The target was a bacterial UPF0033 domain-containing protein.

Target sequence: MKNEVKIDRVLDLRGWSCPWCIVKTRSWLSRMKPGQILELFGTDPEALKNLPSILKNGNDRIIEVKKYPDYHRLLIRRG

Starting nanobody, numbered sequentially along the chain: QVQLVESGGGLVQAGGSLTLSCVASGRTDSLVAMGWFRQAPGKEREFVAAINLVLDDTNYADSVKGRFTISRDDAKNTVYLQMNSLKPEETAVYYCAAKDWWRYDPTTDNYEYWGQGTQVTVSS

Structure prediction before any mutation:
């Protein structure tokens, strides 16, 4: 099956350190409508460590993760 | 890039227990999911268990729920499969698998890296 996820917003945080990476992610998500998809790029591994637990209490969900040699790419669905 | 080596297979009596280990090496920091599959002679490879390394969620085939437990030791880059109350029909070669991406449900398909397998034989 082909990759058919529609990307609504793109946030490129490569080079940004946490906690700023998390603050920006939450800010972007808060301005999105339910069901919209945020494509997030980052380099700070603390984002992958902490985002799951931070999002767990709300309705936003990490629906895709891909790790590359020097960065990571996530898809997050706004709940 | 990533190599997977299984160990811990062997002969065990029905009702017995066995722990499989899968040691990952190479670019292991790229991995986001790992799992176990098995293949009995003349049958297709089937899913057994998986762990999402980002969310820490686990998934199991219905046939093994309650008896098998997948776990990990990040310091050793190792994933374990604890198999309890083993049945003769679970005789198979067990394979470790890993991937550097997942979408929605990481449990069943599209694993990129595979080990050579370890034989588990359950005698009655």
């Amino acid at each position: 099956m082909k990759n058919e996820v529609k990307i609504d917003r793109v946030l490129d945080l490569r080079g940004w350190s946490c906690p700023w990476c998390i603050v920006k992610t939450r800010s972007w998500l808060s301005r999105m409508k339910p069901g919209q998809i945020l494509e997030l790029f980052g380099t700070d591994p603390e984002a992958l460590k902490n985002l799951p637990s931070i999002l767990k209490n709300g309705n936003d969900r990490i629906i895709e993760v891909k790790k590359y040699p020097d960065y990571h790419r996530l898809l997050i669905r706004r709940g | 890039q990533v190599q997977l080596v299984e160990s811990g297979g062997g002969l065990v009596q029905a009702g017995g227990s066995l722990t499989l280990s899968c040691v990952a090496s190479g670019r292991t920091d790229s991995l986001v999911a790992m799992g176990w599959f098995r293949q009995a002679p003349g049958k297709e490879r089937e899913f057994v268990a998986a762990i999402n390394l980002v969310l820490d969620d686990t998934n199991y085939a219905d046939s093994v729920k309650g008896r098998f437990t997948i776990s990990r030791d990040d310091a050793k880059n190792t994933v374990y499969l604890q198999m309890n109350s083993l049945k003769p029909e679970e005789t198979a070669v067990y394979y470790c698998a890993a991937k550097d991406w997942w979408r929605y449900d990481p449990t069943t398909d599209n694993y990129e890296y595979w080990g050579q397998g370890t034989q588990v034989t359950v005698s009655s």

All structures and binding effects described here were computed rather than measured, and may be mistaken.

The first mutant combined S30M (CDR1), V54R (CDR2) and Y104R (CDR3). Ser30 had grazed target Lys67, Val54 had rested against target Val65, and Tyr104 had met target Ile63 through packing and backbone hydrogen bonding. The mutant underperformed the starting design in silico. It could not be placed reliably on the target, perhaps because arginine suited these nonpolar contacts poorly, though no edit was isolated.

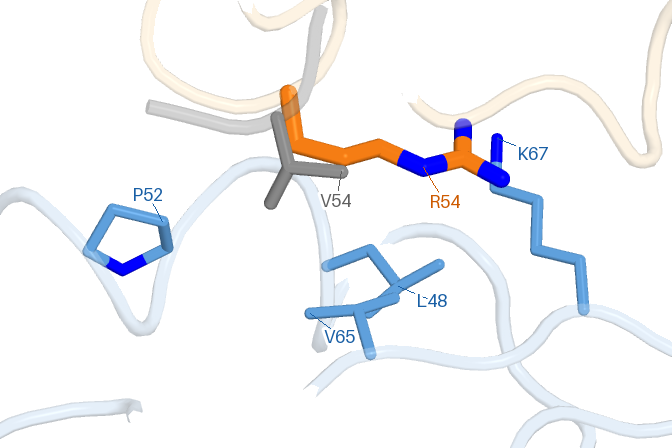
V54R laid onto the earlier pose near target Leu48, Pro52, Val65 and Lys67, with the old side chain gray, the new one orange and target residues blue. Here and below, any dashes link polar atoms that lie close in one sampled model; the description keeps to bonds found in a majority of the models.

Y104E alone replaced the tyrosine lying against target Ile63. It was predicted to improve binding greatly, and the mutant became the current lead. Glu104 kept the backbone bond and packing with Ile63 and added salt bridges to target Arg61 and Arg77, although binder Trp102 lost contact with target Glu64. Charge pairing with these strand arginines probably explained the gain.

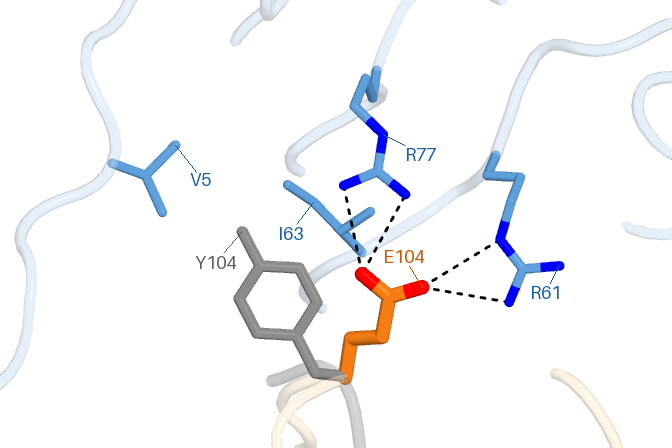
Y104E with target Val5, Arg61, Ile63 and Arg77.

S30Q, W101L and E104V together changed the serine near target Lys67, the CDR3 tryptophan against target Lys66, and the glutamate paired with the target arginines. The predicted effect was strongly negative. No dependable binding pose emerged. Valine could not form the salt bridges, a plausible cause, but the other edits may have contributed.

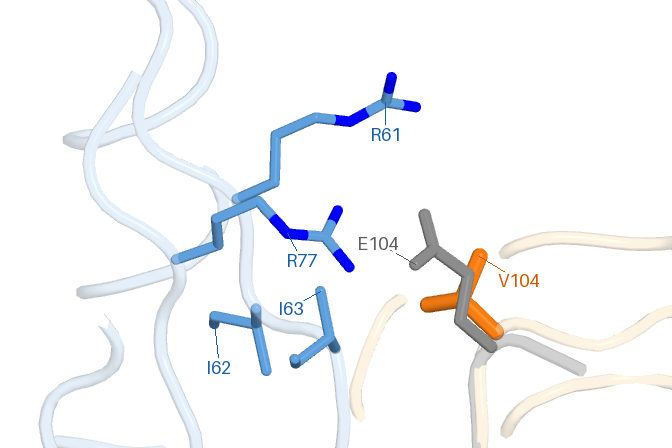
E104V with target Arg61, Ile62, Ile63 and Arg77.

The next mutant carried V32A and D57Q. Val32 in CDR1 had packed against target Val65 and Lys67, while Asp57 in CDR2 had made no lasting contact. The pair was expected to hurt binding badly. The complex became uncertain, possibly because alanine left a gap against the target strand.

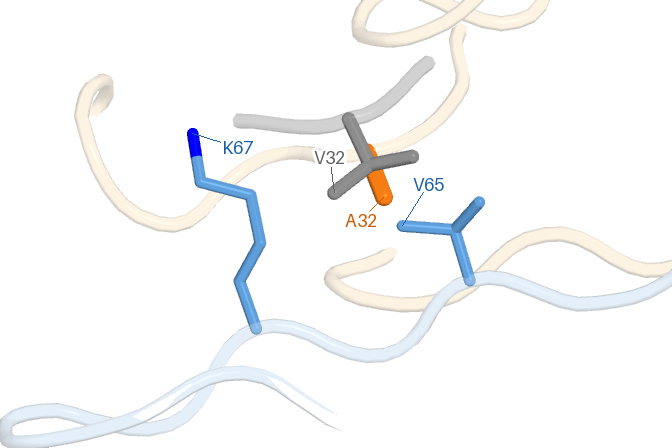
V32A with target Val65 and Lys67.

L31I and R103E altered a CDR1 leucine hydrogen-bonded to target Lys67 through backbone and a CDR3 arginine salt-bridged to target Glu64. This mutant underperformed the current lead in silico by a wide margin. Its placement was unresolved, and the likeliest reason was that the charge reversal turned attraction to Glu64 into repulsion.

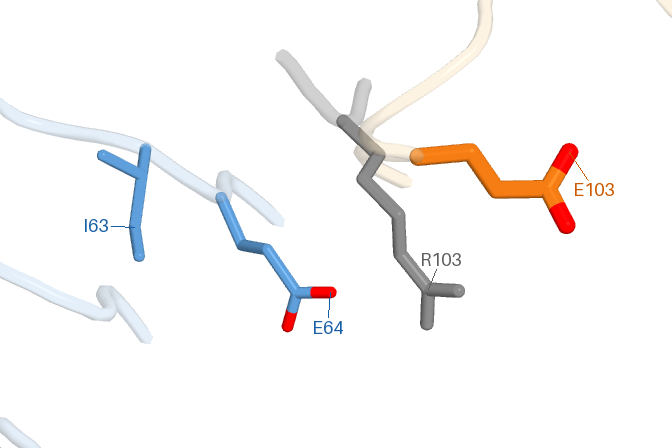
R103E laid onto the earlier pose beside target Ile63 and Glu64.

L55I was paired with D100E. Leu55 in CDR2 had touched target Ile62 and helical Pro52; Asp100 in CDR3 had packed and salt-bridged with target Lys66 and paired with the backbone of target Lys67. Binding was predicted to be severely impaired. Ile55 kept the leucine's contacts, but Glu100 only brushed the strand. Binder Leu31 lost its bond to Lys67, while binder Arg103 gained one to the backbone of target Asn3. A loosened hold around Lys67 may have been responsible.

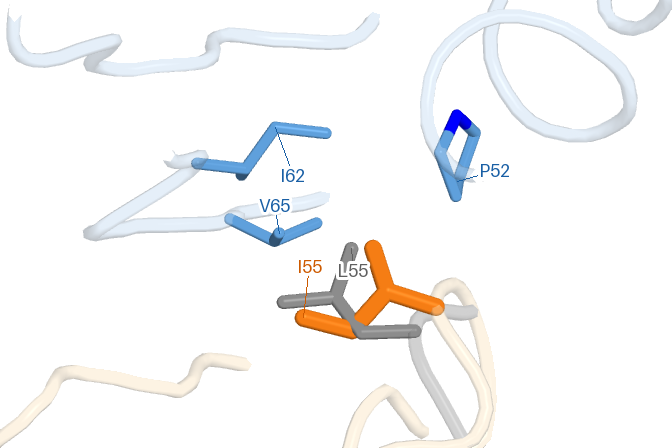
L55I with target Pro52, Ile62 and Val65.

L55Y alone changed the same leucine against target Pro52 and Ile62. Its predicted effect was sharply negative. No credible pose remained, suggesting that the ring was too bulky or polar for this hydrophobic site.

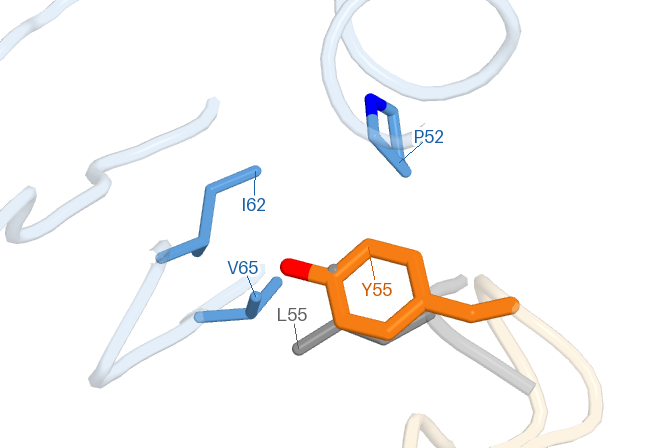
L55Y with target Pro52, Ile62 and Val65.

Another mutant joined D29P with D100E. Asp29 in CDR1 had made a backbone hydrogen bond to target Lys67, and Asp100 had engaged target Lys66 and Lys67. Predicted binding was essentially unchanged. Pro29 and Glu100 both kept their backbone bonds, though the Lys66 salt bridge and binder Leu31's bond to Lys67 disappeared. The salt bridge thus seemed dispensable, and D100E did not always carry a penalty.

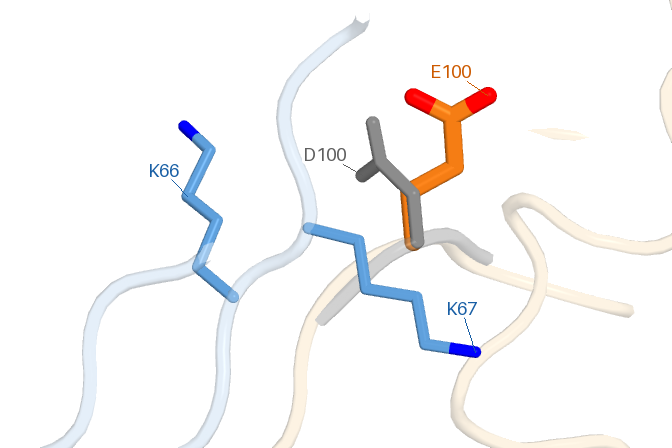
D100E with target Lys66 and Lys67.

E104S removed the glutamate that lay on target Ile63 and bridged to target Arg61 and Arg77. On its own, it was expected to hurt binding considerably. The nanobody had no well-defined pose, presumably because serine offered neither the charge nor the length for those contacts.

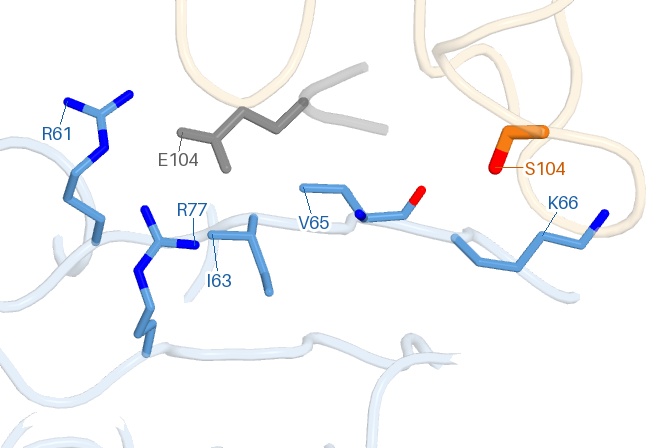
E104S laid onto the earlier pose among target Arg61, Ile63, Val65, Lys66 and Arg77.

S30L and D100N replaced the serine grazing target Lys67 and the aspartate bridged to target Lys66. The mutant outperformed the current lead in silico and took its place. Leu30 packed against Pro69 in a target loop. Asn100 gave up the Lys66 contacts but kept backbone pairing with Lys67 and added a hydrogen bond to that residue's backbone. Either the nonpolar contact or the amide's bonding could have supplied the gain.

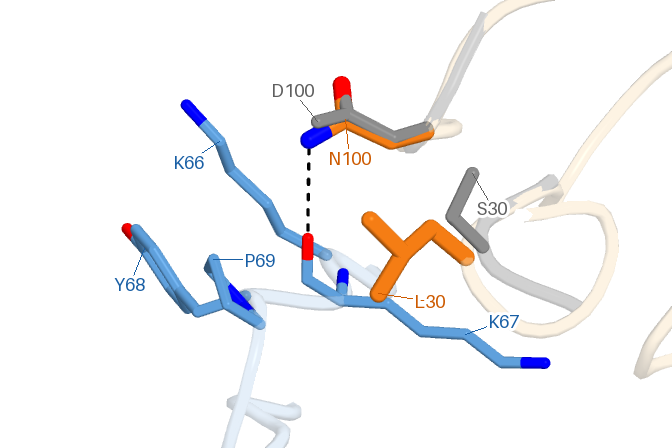
D100N and S30L with target Lys66, Lys67, Tyr68 and Pro69.

R27K, L30H and L31I all fell in CDR1. In the current lead, Arg27 had hydrogen-bonded to the backbone of target Pro69, Leu30 had packed on that proline, and Leu31 had bonded to target Lys67. Together the edits were predicted to impair binding greatly. His30 still met Pro69, but Lys27 made no stable contact and Ile31 only skimmed Lys67, so lost hydrogen bonds were a possible cause.

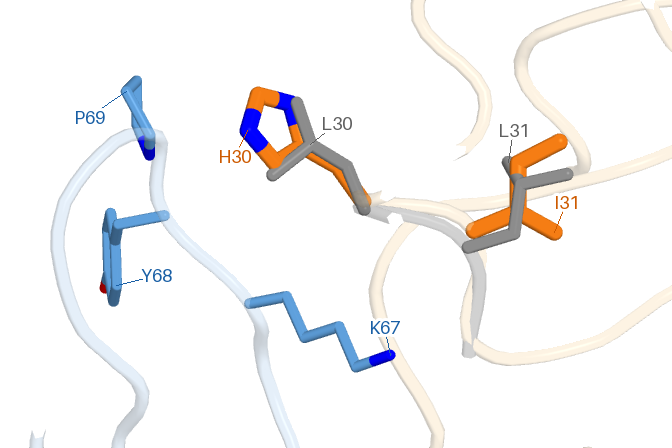
L30H and L31I with target Lys67, Tyr68 and Pro69.

A further mutant combined D29S, E104Y and E112D. Asp29 had bonded to target Lys67, Glu104 had engaged target Ile63 and Arg77, and Glu112 in CDR3 had lacked a regular partner. It underperformed markedly in silico. Ser29 kept the backbone bond, Asp112 remained unengaged, and Tyr104 held Ile63 without a salt bridge. That missing charge was the probable cause, mirroring the earlier gain from Y104E.

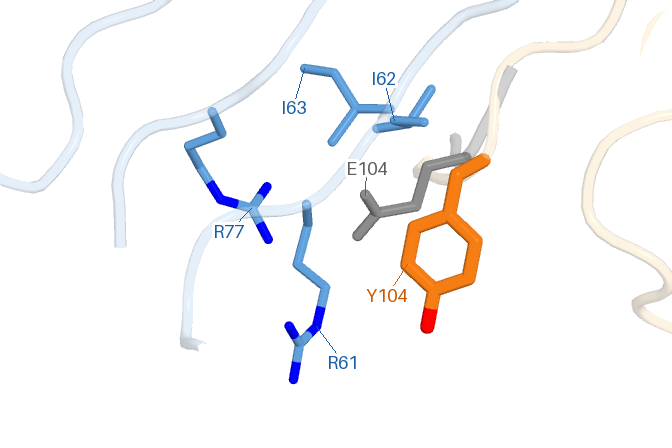
E104Y with target Arg61, Ile62, Ile63 and Arg77.

L30S, N100D and E104W changed the residues contacting target Pro69, Lys67, and Ile63 with Arg77, respectively. The predicted effect was large and negative. No trustworthy pose was obtained. Reverting positions 30 and 100 undid an earlier gain, and an uncharged tryptophan beside the target arginines probably added to the loss.

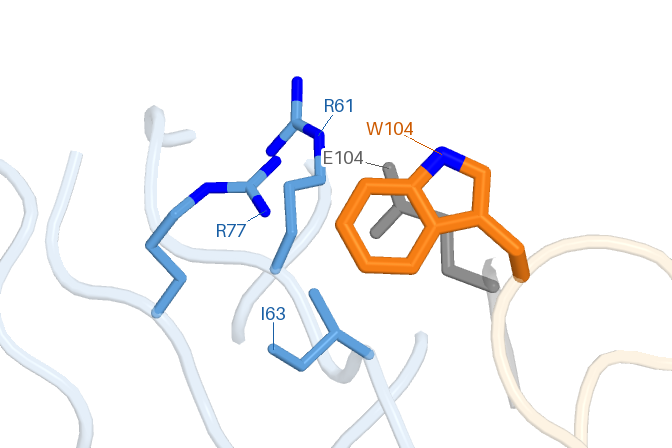
E104W with target Arg61, Ile63 and Arg77.

W101F alone shrank the aromatic side chain resting on target Lys66. It was expected to hurt binding. Phe101 still touched Lys66 and also reached target Glu64, so the contacts did not explain the decline.

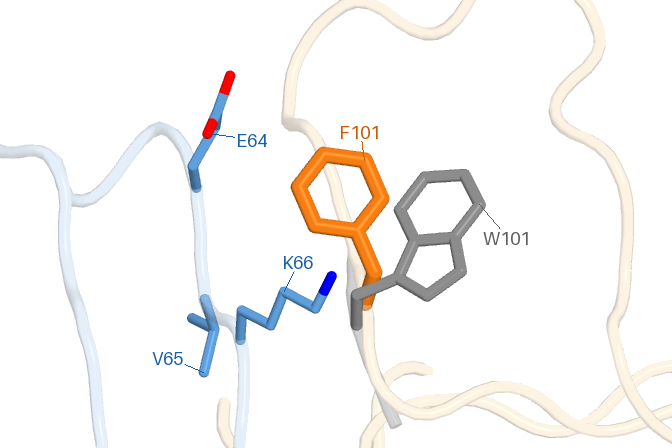
W101F with target Glu64, Val65 and Lys66.

L31I, now by itself, replaced the leucine bonded through backbone to target Lys67. The predicted effect was about neutral, and the current lead was retained. Ile31 preserved the bond, suggesting that the earlier losses involving L31I owed more to the accompanying edits.

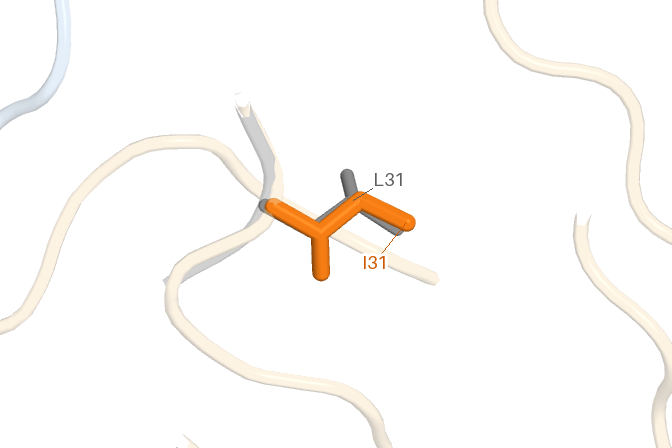
L31I, with no target residue close enough to be drawn.

P106L, T107E and N110D changed CDR3 residues that had made no consistent target contact. The mutant was predicted to improve binding and became the current lead. Leu106 packed against Lys2 in the target's N-terminal loop, and binder Trp102 regained contact with target Glu64. Glu107 and Asp110 found no steady partners. The new packing or the added negative charge near a basic surface may have helped, but the edits were not separated.

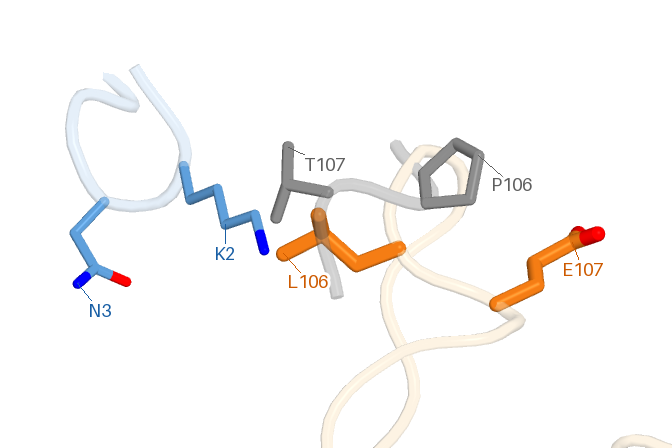
P106L and T107E with target Lys2 and Asn3.

This mutant, carrying S30L, D100N, Y104E, P106L, T107E and N110D, was the best overall. It far outperformed the starting design in silico, with a confidently modelled interface.

Final sequence: QVQLVESGGGLVQAGGSLTLSCVASGRTDLLVAMGWFRQAPGKEREFVAAINLVLDDTNYADSVKGRFTISRDDAKNTVYLQMNSLKPEETAVYYCAAKNWWREDLETDDYEYWGQGTQVTVSS

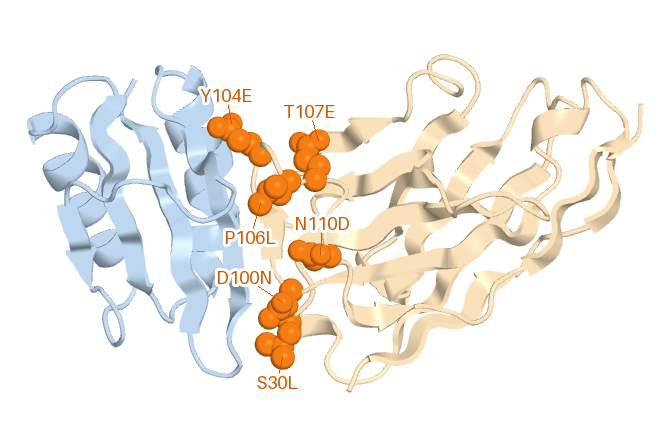
The final complex, with the target pale blue, the binder pale orange and side chains differing from the start shown as orange spheres.

Overall, the predictions favored a CDR3 running along the target strand, with Asn100, Trp102 and Glu104 pairing with the backbone of target Lys67, Val65 and Ile63. The clearest preference was for glutamate at binder position 104, facing target Arg61 and Arg77. Tryptophan was preferred at 101 against target Lys66, and the best design retained Arg103 opposite target Glu64. Its aliphatic residues covered the flanks: Leu30 on target Pro69, Val32 and Val54 on target Val65, Leu55 on target Pro52 and Ile62, and Leu106 on target Lys2, which also formed a salt bridge with binder Asp109. The predictions argued against serine or tyrosine at 104, tyrosine at 55 and phenylalanine at 101. From combined edits only, they also disfavored a negative charge at 103, arginine at 54, alanine at 32 and weakening CDR1's hydrogen bonds to the target.